# Editing a minibinder against 8-oxo-dGTP diphosphatase

The target is 8-oxo-dGTP diphosphatase from Actinomycetes.

Target sequence: MTDVLPAGQGGPLIVAAALVREGAFFAARRTYPPTLAGLWEFPGGKCEPGEDAHTALRRECREELGVEIAVHDEVRPGPDAGPGAASGAGSAERADGPQGAAGDWAGWTLANGLRMRVFRASLLTGEPRLTDAHDDGAWLPLDPAALEVPWIPADVPIVERLLALWARQTARGPGR

Starting binder: MSYKDRQFRYYREKLEKLKGLGFDEDLLQELERAIESGDFEAIWAAFFDFAAADSDDIDDFYRR

A model of the two together, with the target as the first chain:
């Protein structure tokens, strides 16, 4: 039920991939509409009616990039309101903060009530190819240099979060 | 230059290009004010208002 597109709240769920490889992630530059041309985004698109988010994301990556992907963890805002959010680590915060919101969290808020869910993903087969000469694409480093290209405004906080997750994952410490 | 300042520079350059395309002055002023505010949500909303005012191009706004 929660996997289906809800009828309210401004329309279809948008899904997008943070496709990661070897310390980089793939982003693409829009060519339309004119107001967004030249801005970079995570590749993705709309869920179809009755389509769950992971199925939609695999379909979109196949259609738009020509690749098969494995879908991994969702990129969500950092903890900020949970019982242990002020303490930060997972010690005081129950594991149900992120997991308890897994089926409840509706995605990053976009304009007009639309929502977008972004998932880390990895390549199973293929190399990303743009379907038309209208888009540019690049493997951007998983560090602040990724923010040297112009981004869709809604995606900037998502890029920030992806970089923060990567930095924690690569920080010194056993098994993350 | 911070990454936020760099993004705001890009949006300001975009605004200048849009000025020659016949969009409503109120839409342009909204985008300009949003950029000056430094609020990415406001900037995104301003871009969305271009799409909402101009046509039924919501699909173009969110790629399929």
């Amino acid at each position: 039920m929660t996997d289906v597109l809800p009828a309210g709240q401004g329309g279809p769920l948008i899904v997008a991939a943070a496709l990661v490889r070897e310390g980089a992630f793939f982003a693409a530059r829009r060519t339309y509409p004119p107001t967004l041309a030249g801005l970079w985004e995570f590749p993705g698109g709309k869920c179809e009616p009755g389509e769950d988010a992971h199925t939609a994301l695999r379909r979109e990556c196949r259609e738009e990039l020509g690749v098969e992907i494995a879908v991994h963890d969702e990129v969500r805002p950092g903890p900020d309101a949970g019982p242990g959010a002020a303490s930060g680590a997972g010690s005081a915060e129950r594991a149900d903060g992120p997991q308890g919101a897994a089926g409840d969290w509706a995605g990053w808020t976009l304009a007009n009530g639309l929502r977008m869910r972004v998932f880390r993903a990895s390549l199973l087969t293929g190399e990303p190819r743009l379907t038309d000469a209208h888009d540019d694409g690049a493997w951007l480093p998983l560090d602040p240099a990724a923010l040297e290209v112009p981004w869709i405004p809604a995606d900037v906080p998502i890029v920030e979060r992806l970089l923060a997750l990567w930095a924690r994952q690569t920080a010194r410490g056993p098994g993350r | 230059m911070s990454y936020k300042d760099r993004q705001f520079r890009y949006y300001r350059e975009k605004l200048e290009k849009l000025k020659g395309l016949g969009f409503d002055e109120d839409l342009l002023q909204e985008l300009e004010r949003a950029i000056e505010s430094g609020d990415f949500e406001a900037i995104w909303a301003a871009f969305f208002d271009f799409a909402a005012a101009d046509s039924d191009d919501i699909d173009d706004f969110y790629r399929r």

All structures and binding outcomes here are computer predictions, not measurements.

## Y10F

Binder Y10 lies against target E148, V149 and P150 and hydrogen-bonds to the E148 backbone. What is the verdict on removing its hydroxyl?

Result: Predicted to be neutral. F10 loses the hydrogen bond but keeps the same neighbors, so the hydroxyl looks dispensable. The starting binder remains the template, the best design so far, on which each mutant is built.

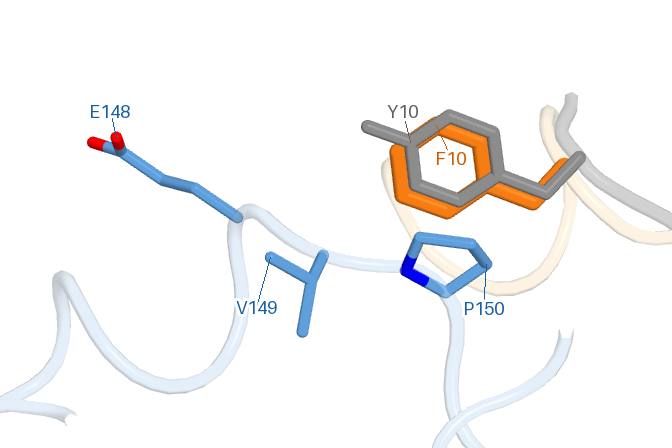
Y10F beside target E148, V149 and P150, with the old side chain gray, the new one orange and the target residues blue. The close-ups each come from a single predicted structure, whose polar contacts are dashed; a bond that most other predictions lack is treated as absent in the text.

## R6T + Q7E + F61Y

In binder helix 1, R6 touches target E148, and Q7 hydrogen-bonds to the target backbone at L147, V149 and W151. In helix 4, F61 contacts target R30 and L36. Does this mutant outperform the template?

Result: No, predicted binding is far worse, and no reliable pose emerges. Glutamate lacks glutamine's ability to donate hydrogen bonds to backbone carbonyls, making Q7E a plausible, though unproven, culprit.

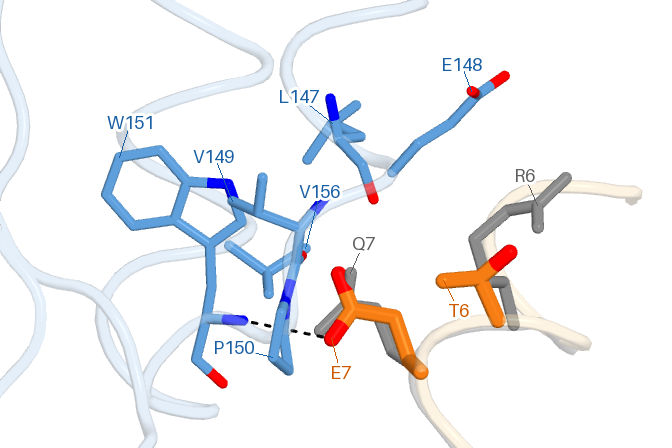
Q7E and R6T with target L147 through W151 and V156.

## F40L + F47Y

Both rings project from binder helix 3 onto target P153. F40 also meets target V156, and F47 target T35 and L36. Is binding worse or better with these edits?

Result: Far worse, by prediction. The pose shifts, L40 has no lasting contact, and Y47 hydrogen-bonds to the target T35 backbone while leaving L36. The new bond probably cannot make up for the lost hydrophobic fit.

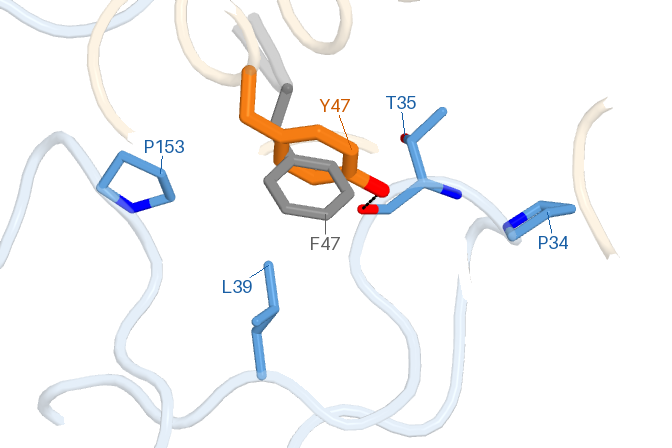
F47Y near target P34, T35, L39 and P153, with the old binder overlaid on the new pose.

## I58E + D60A

In binder helix 4, I58 makes no consistent target contact. D60 rests on target Y32 and P33, its backbone hydrogen-bonded to target R30. What consequence do these edits have?

Result: Predicted binding becomes stronger, and this mutant becomes the template. Contacts at the edited positions stay the same, but binder Y62 gains target P12, and binder R64 gains target P43 and a backbone hydrogen bond with G44. Moving the negative charge may help the binder's tail settle, though neither edit can be credited alone.

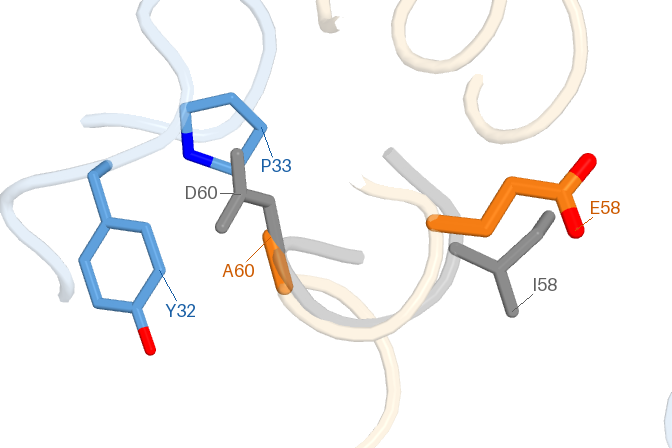
D60A and I58E with target Y32 and P33.

## Y11M + E41Y + Y62R

Binder Y11 hydrogen-bonds to the target W151 backbone and leans on P153. Binder E41 grazes the target around T109, while Y62 sits against target P12, I14, K46 and L114. Which binds more strongly, mutant or template?

Result: The template, by a wide predicted margin. M11 keeps target P153 without the hydrogen bond, and Y41 reaches target A85, T109 and P157. R62 leaves its mostly hydrophobic patch, and binder R64 loses its salt bridge to target E41. A charge at position 62 may unseat the tail, though the other edits could contribute.

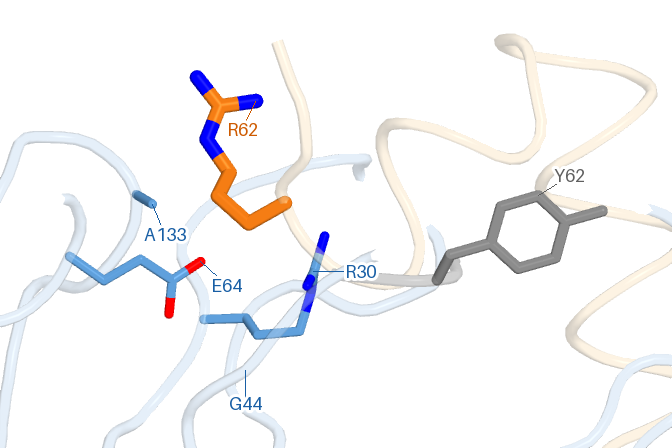
Y62R with target R30, G44, E64 and A133, the old binder overlaid on the new pose.

## L18F

L18, in binder helix 1, touches target T35. How does a phenylalanine here compare with the template?

Result: It probably outperforms it in predicted binding, and is carried forward. F18 still touches target T35, and its broader ring may fill the space better. Elsewhere, binder W44 gains contact with target A111, and binder S55 hydrogen-bonds to target Y32.

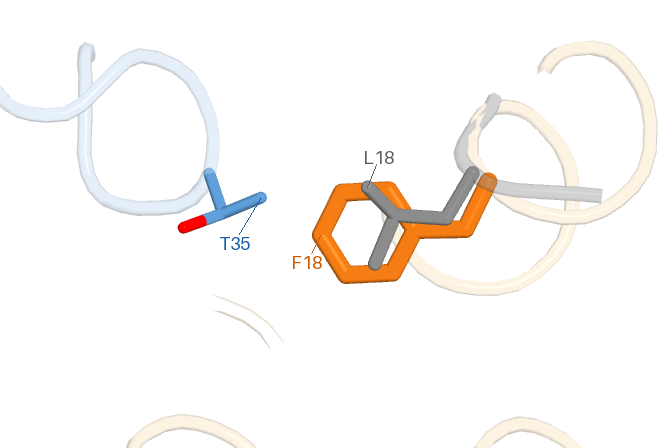
L18F beside target T35.

## F40I + F61W + R64T

Binder F40 covers target P153, V156 and P157, and F61 touches target L36. The binder's last residue, R64, forms salt bridges with target E41 and D155. What is the verdict on this trio?

Result: Predicted to be highly detrimental. I40 keeps its neighbors, but W61 has no stable contact and T64 only brushes target R30. Losing the positive charge between two target acids is a likely cause, though it is not tested alone.

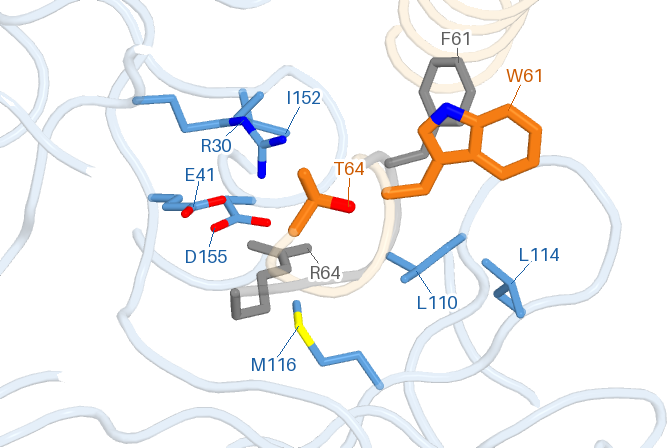
R64T and F61W with target residues including R30, E41, M116 and D155, the old binder overlaid on the new pose.

## K4V + F18L + Y62N

Binder K4 hardly reaches target E160, F18 touches target T35, and Y62 lies on target I14 and L114. Does this mutant bind better than the template?

Result: No, it is predicted to underperform. V4 settles against target E160 and L18 keeps target T35, but N62 loses target I14. Undoing the helpful L18F and putting a small polar residue on a hydrophobic patch may both cost something.

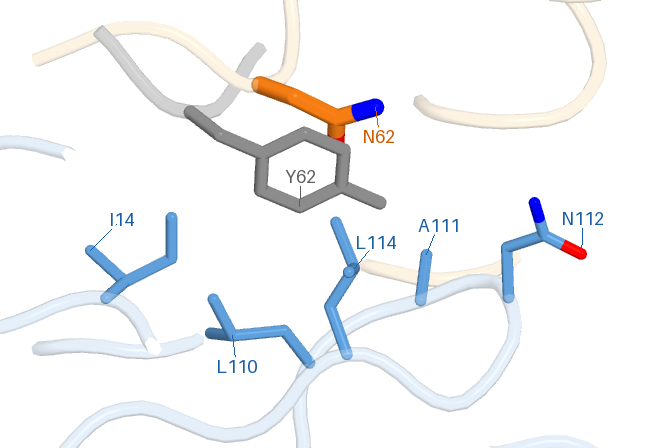
Y62N with target I14, L110, A111, N112 and L114.

## E41Y + F50Y

In binder helix 3, E41 skims target S87, G88 and T109, and F50 rests on target T35. Is binding worse or better with tyrosines at both positions?

Result: Predicted to be worse. Y41 remains at the fringe and Y50 still meets target T35. Contacts shuffle elsewhere, with binder D54 losing T35, but they offer no clear explanation.

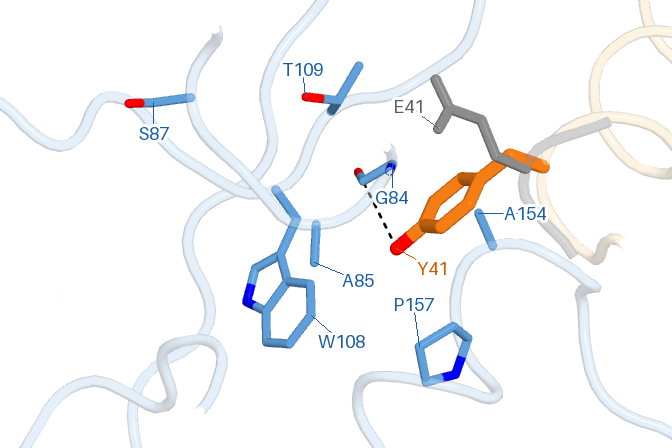
Binder E41Y with target residues including G84, S87 and T109.

## Y10A + F23Y + D54E

Binder Y10 spans target E148 to P150. Binder F23, in a loop, and D54, in helix 3, both touch target T35. What do these edits do to binding?

Result: Predicted binding weakens. A10 retains only target P150, Y23 loses regular contact, and E54 just grazes target P34 and T35. The missing ring at position 10 is a natural suspect, since alanine covers much less surface.

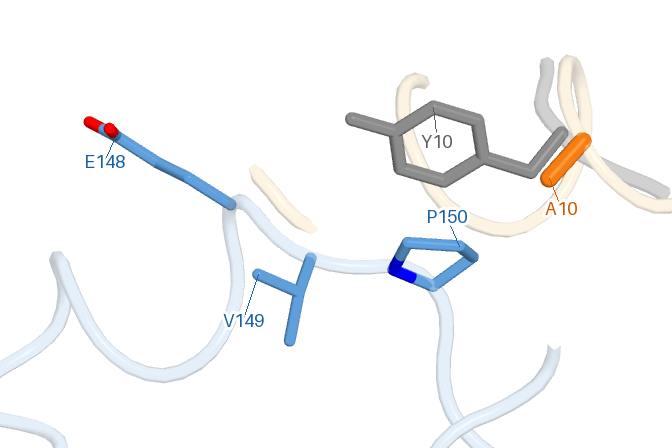
Y10A beside target E148, V149 and P150.

## F23Y + D54E

The same two binder neighbors of target T35 change again, now with Y10 intact. How does this mutant rank against the template?

Result: They look equivalent in predicted binding, so the template stays. Y23 touches target T35 and E54 hydrogen-bonds to it, without net benefit. This points to Y10A as the previous mutant's liability: position 10 seems to need its ring more than its hydroxyl.

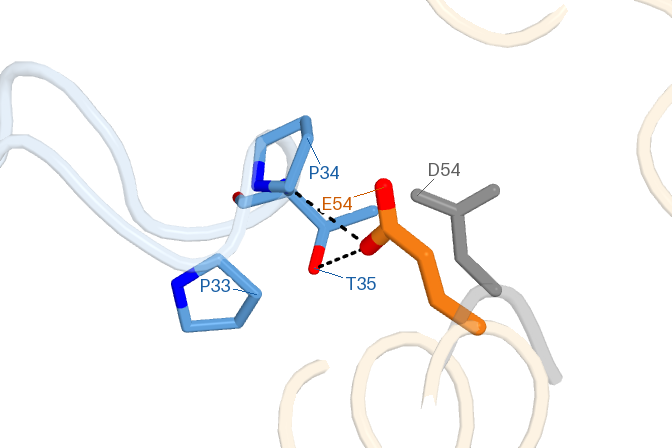
D54E beside target P33, P34 and T35.

## Y3F + Y11V + R64M

Binder Y3 lies along target P144, A145, L147 and E148. Y11 holds target W151 and P153, and R64 pairs with target E41 and D155. How does this mutant measure up?

Result: It probably falls far below the template in predicted binding, and its pose is too uncertain to read. Valine cannot supply Y11's hydrogen bond, nor methionine R64's salt bridges, so either loss could matter.

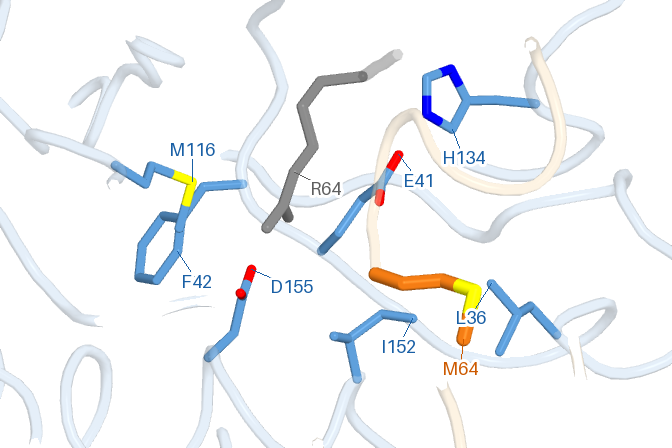
R64M with target residues including E41, M116, H134 and D155, the mutant overlaid on the template's pose.

## Y11W + K14L

Binder Y11 hydrogen-bonds to the target backbone at W151. A helical turn away, K14 does so at target T35 and A37 while touching L39. What is the verdict on this pair?

Result: Strongly detrimental, by prediction. W11 preserves the bond and adds target V156, but L14 keeps only target L39, and binder F40 loses target P153. The cause could be lysine's missing hydrogen bonds, crowding by tryptophan, or both.

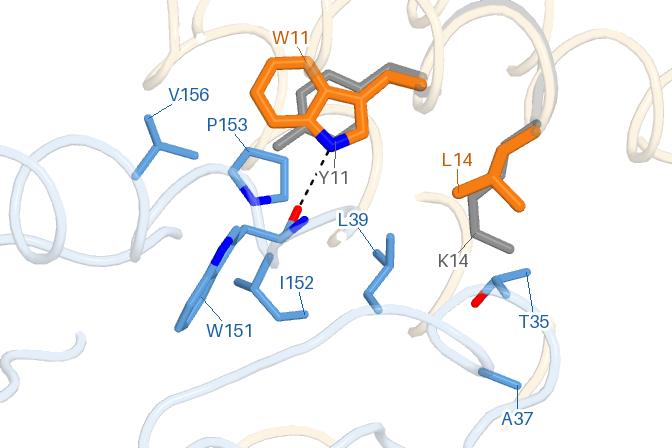
Y11W and K14L with target T35, A37, L39, W151 through P153, and V156.

## Y11N + F47S

Binder Y11 and F47 meet target P153 from different helices, also contacting target W151 and L36, respectively. Does a mutant with small polar residues here outperform the template?

Result: No, it is predicted to do far worse, with no dependable pose. Removing both rings probably strips much of the hydrophobic cover from target P153.

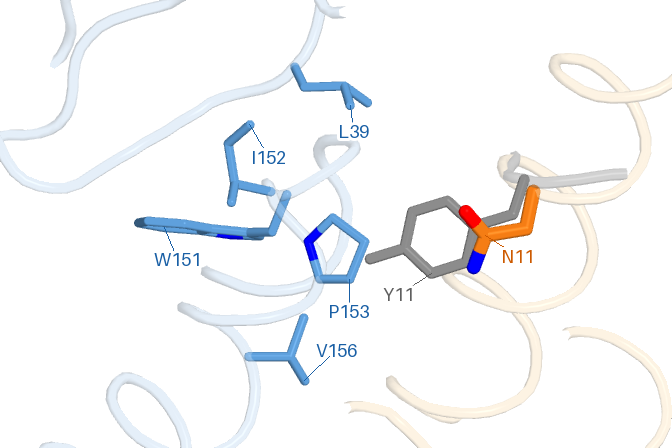
Y11N with target L39, W151 through P153, and V156, the mutant overlaid on the template's pose.

## K4Y + F47Y

Binder K4 has only glancing contact with target E160, while F47 sits on target L36 and P153. Is binding worse or better with these tyrosines?

Result: Predicted to be much worse. Y4 gains target V156 and a hydrogen bond to E160. Y47 again bonds to the target T35 backbone, this time leaving P153. Both mutants containing F47Y fare badly, suggesting that the hydroxyl displaces the ring, although neither isolates the edit.

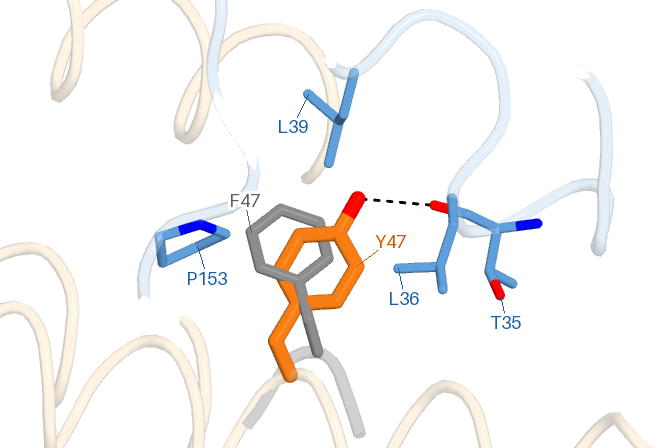
F47Y with target T35, L36, L39 and P153.

## K4V + F61V

Binder K4 lies just within reach of target E160, and F61 touches target L36. What consequence does valine at both sites have?

Result: None to speak of; predicted binding is about the same, and the template stays. Both valines make only light contact, and binder R6 gains a salt bridge to target E148. Neither original side chain appears essential.

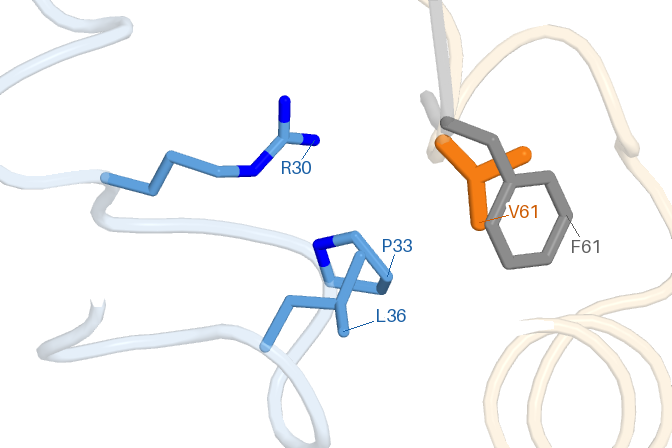
F61V near target R30, P33 and L36.

## F50L + D54E + F61I

Binder F50 and D54 both touch target T35, and F61 meets target L36. How does this combination compare with the template?

Result: It probably outperforms it in predicted binding, and becomes the template. L50 eases away from target T35, while the longer E54 contacts target P34 and hydrogen-bonds to T35's side chain and backbone. The I61 backbone bonds to target R30. E54 makes the same bonds alongside F23Y without a gain, so the benefit may depend on the accompanying edits.

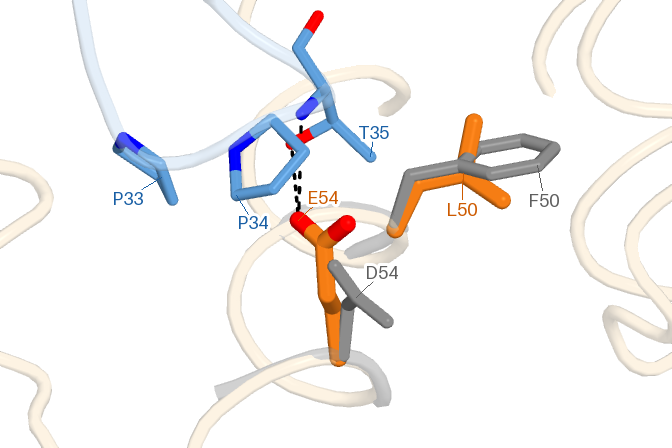
D54E and F50L beside target P33, P34 and T35.

## What this target wants from a binder

The best design carries L18F + F50L + D54E + I58E + D60A + F61I, and its predicted binding is far better than the starting binder's.

Final sequence: MSYKDRQFRYYREKLEKFKGLGFDEDLLQELERAIESGDFEAIWAAFFDLAAAESDDEDAIYRR

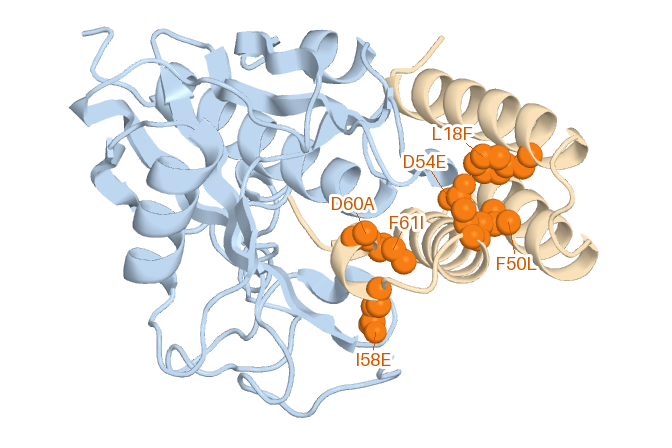
The final complex, with the target pale blue, the binder pale orange and side chains that differ from the start as orange spheres.

The predictions favor an aromatic center, with binder Y11, F40, W44 and F47 gathered around target P153, although W44 is never edited. They also favor a ring at binder position 10, with or without a hydroxyl, and phenylalanine over leucine at 18.

Around that center, they favor hydrogen-bond donors facing the target backbone, supplied by binder Q7, Y11 and K14. In the tail, they favor an aromatic Y62 against target L114 and a positive R64 between target E41 and D155. Binder E54 suits target T35 in the company of L50 and I61, and E58 with A60 seems to help seat the tail. Positions 4 and 61 tolerate smaller side chains.

The predictions argue against removing the central rings, adding a hydroxyl at binder position 47, placing an acid at 7, or giving up K14, Y62 or R64. Most of these warnings come from combined edits, so individual blame remains an inference. Across these mutants, an extra hydrogen bond does not reliably improve predicted binding, particularly when it comes at the expense of hydrophobic packing.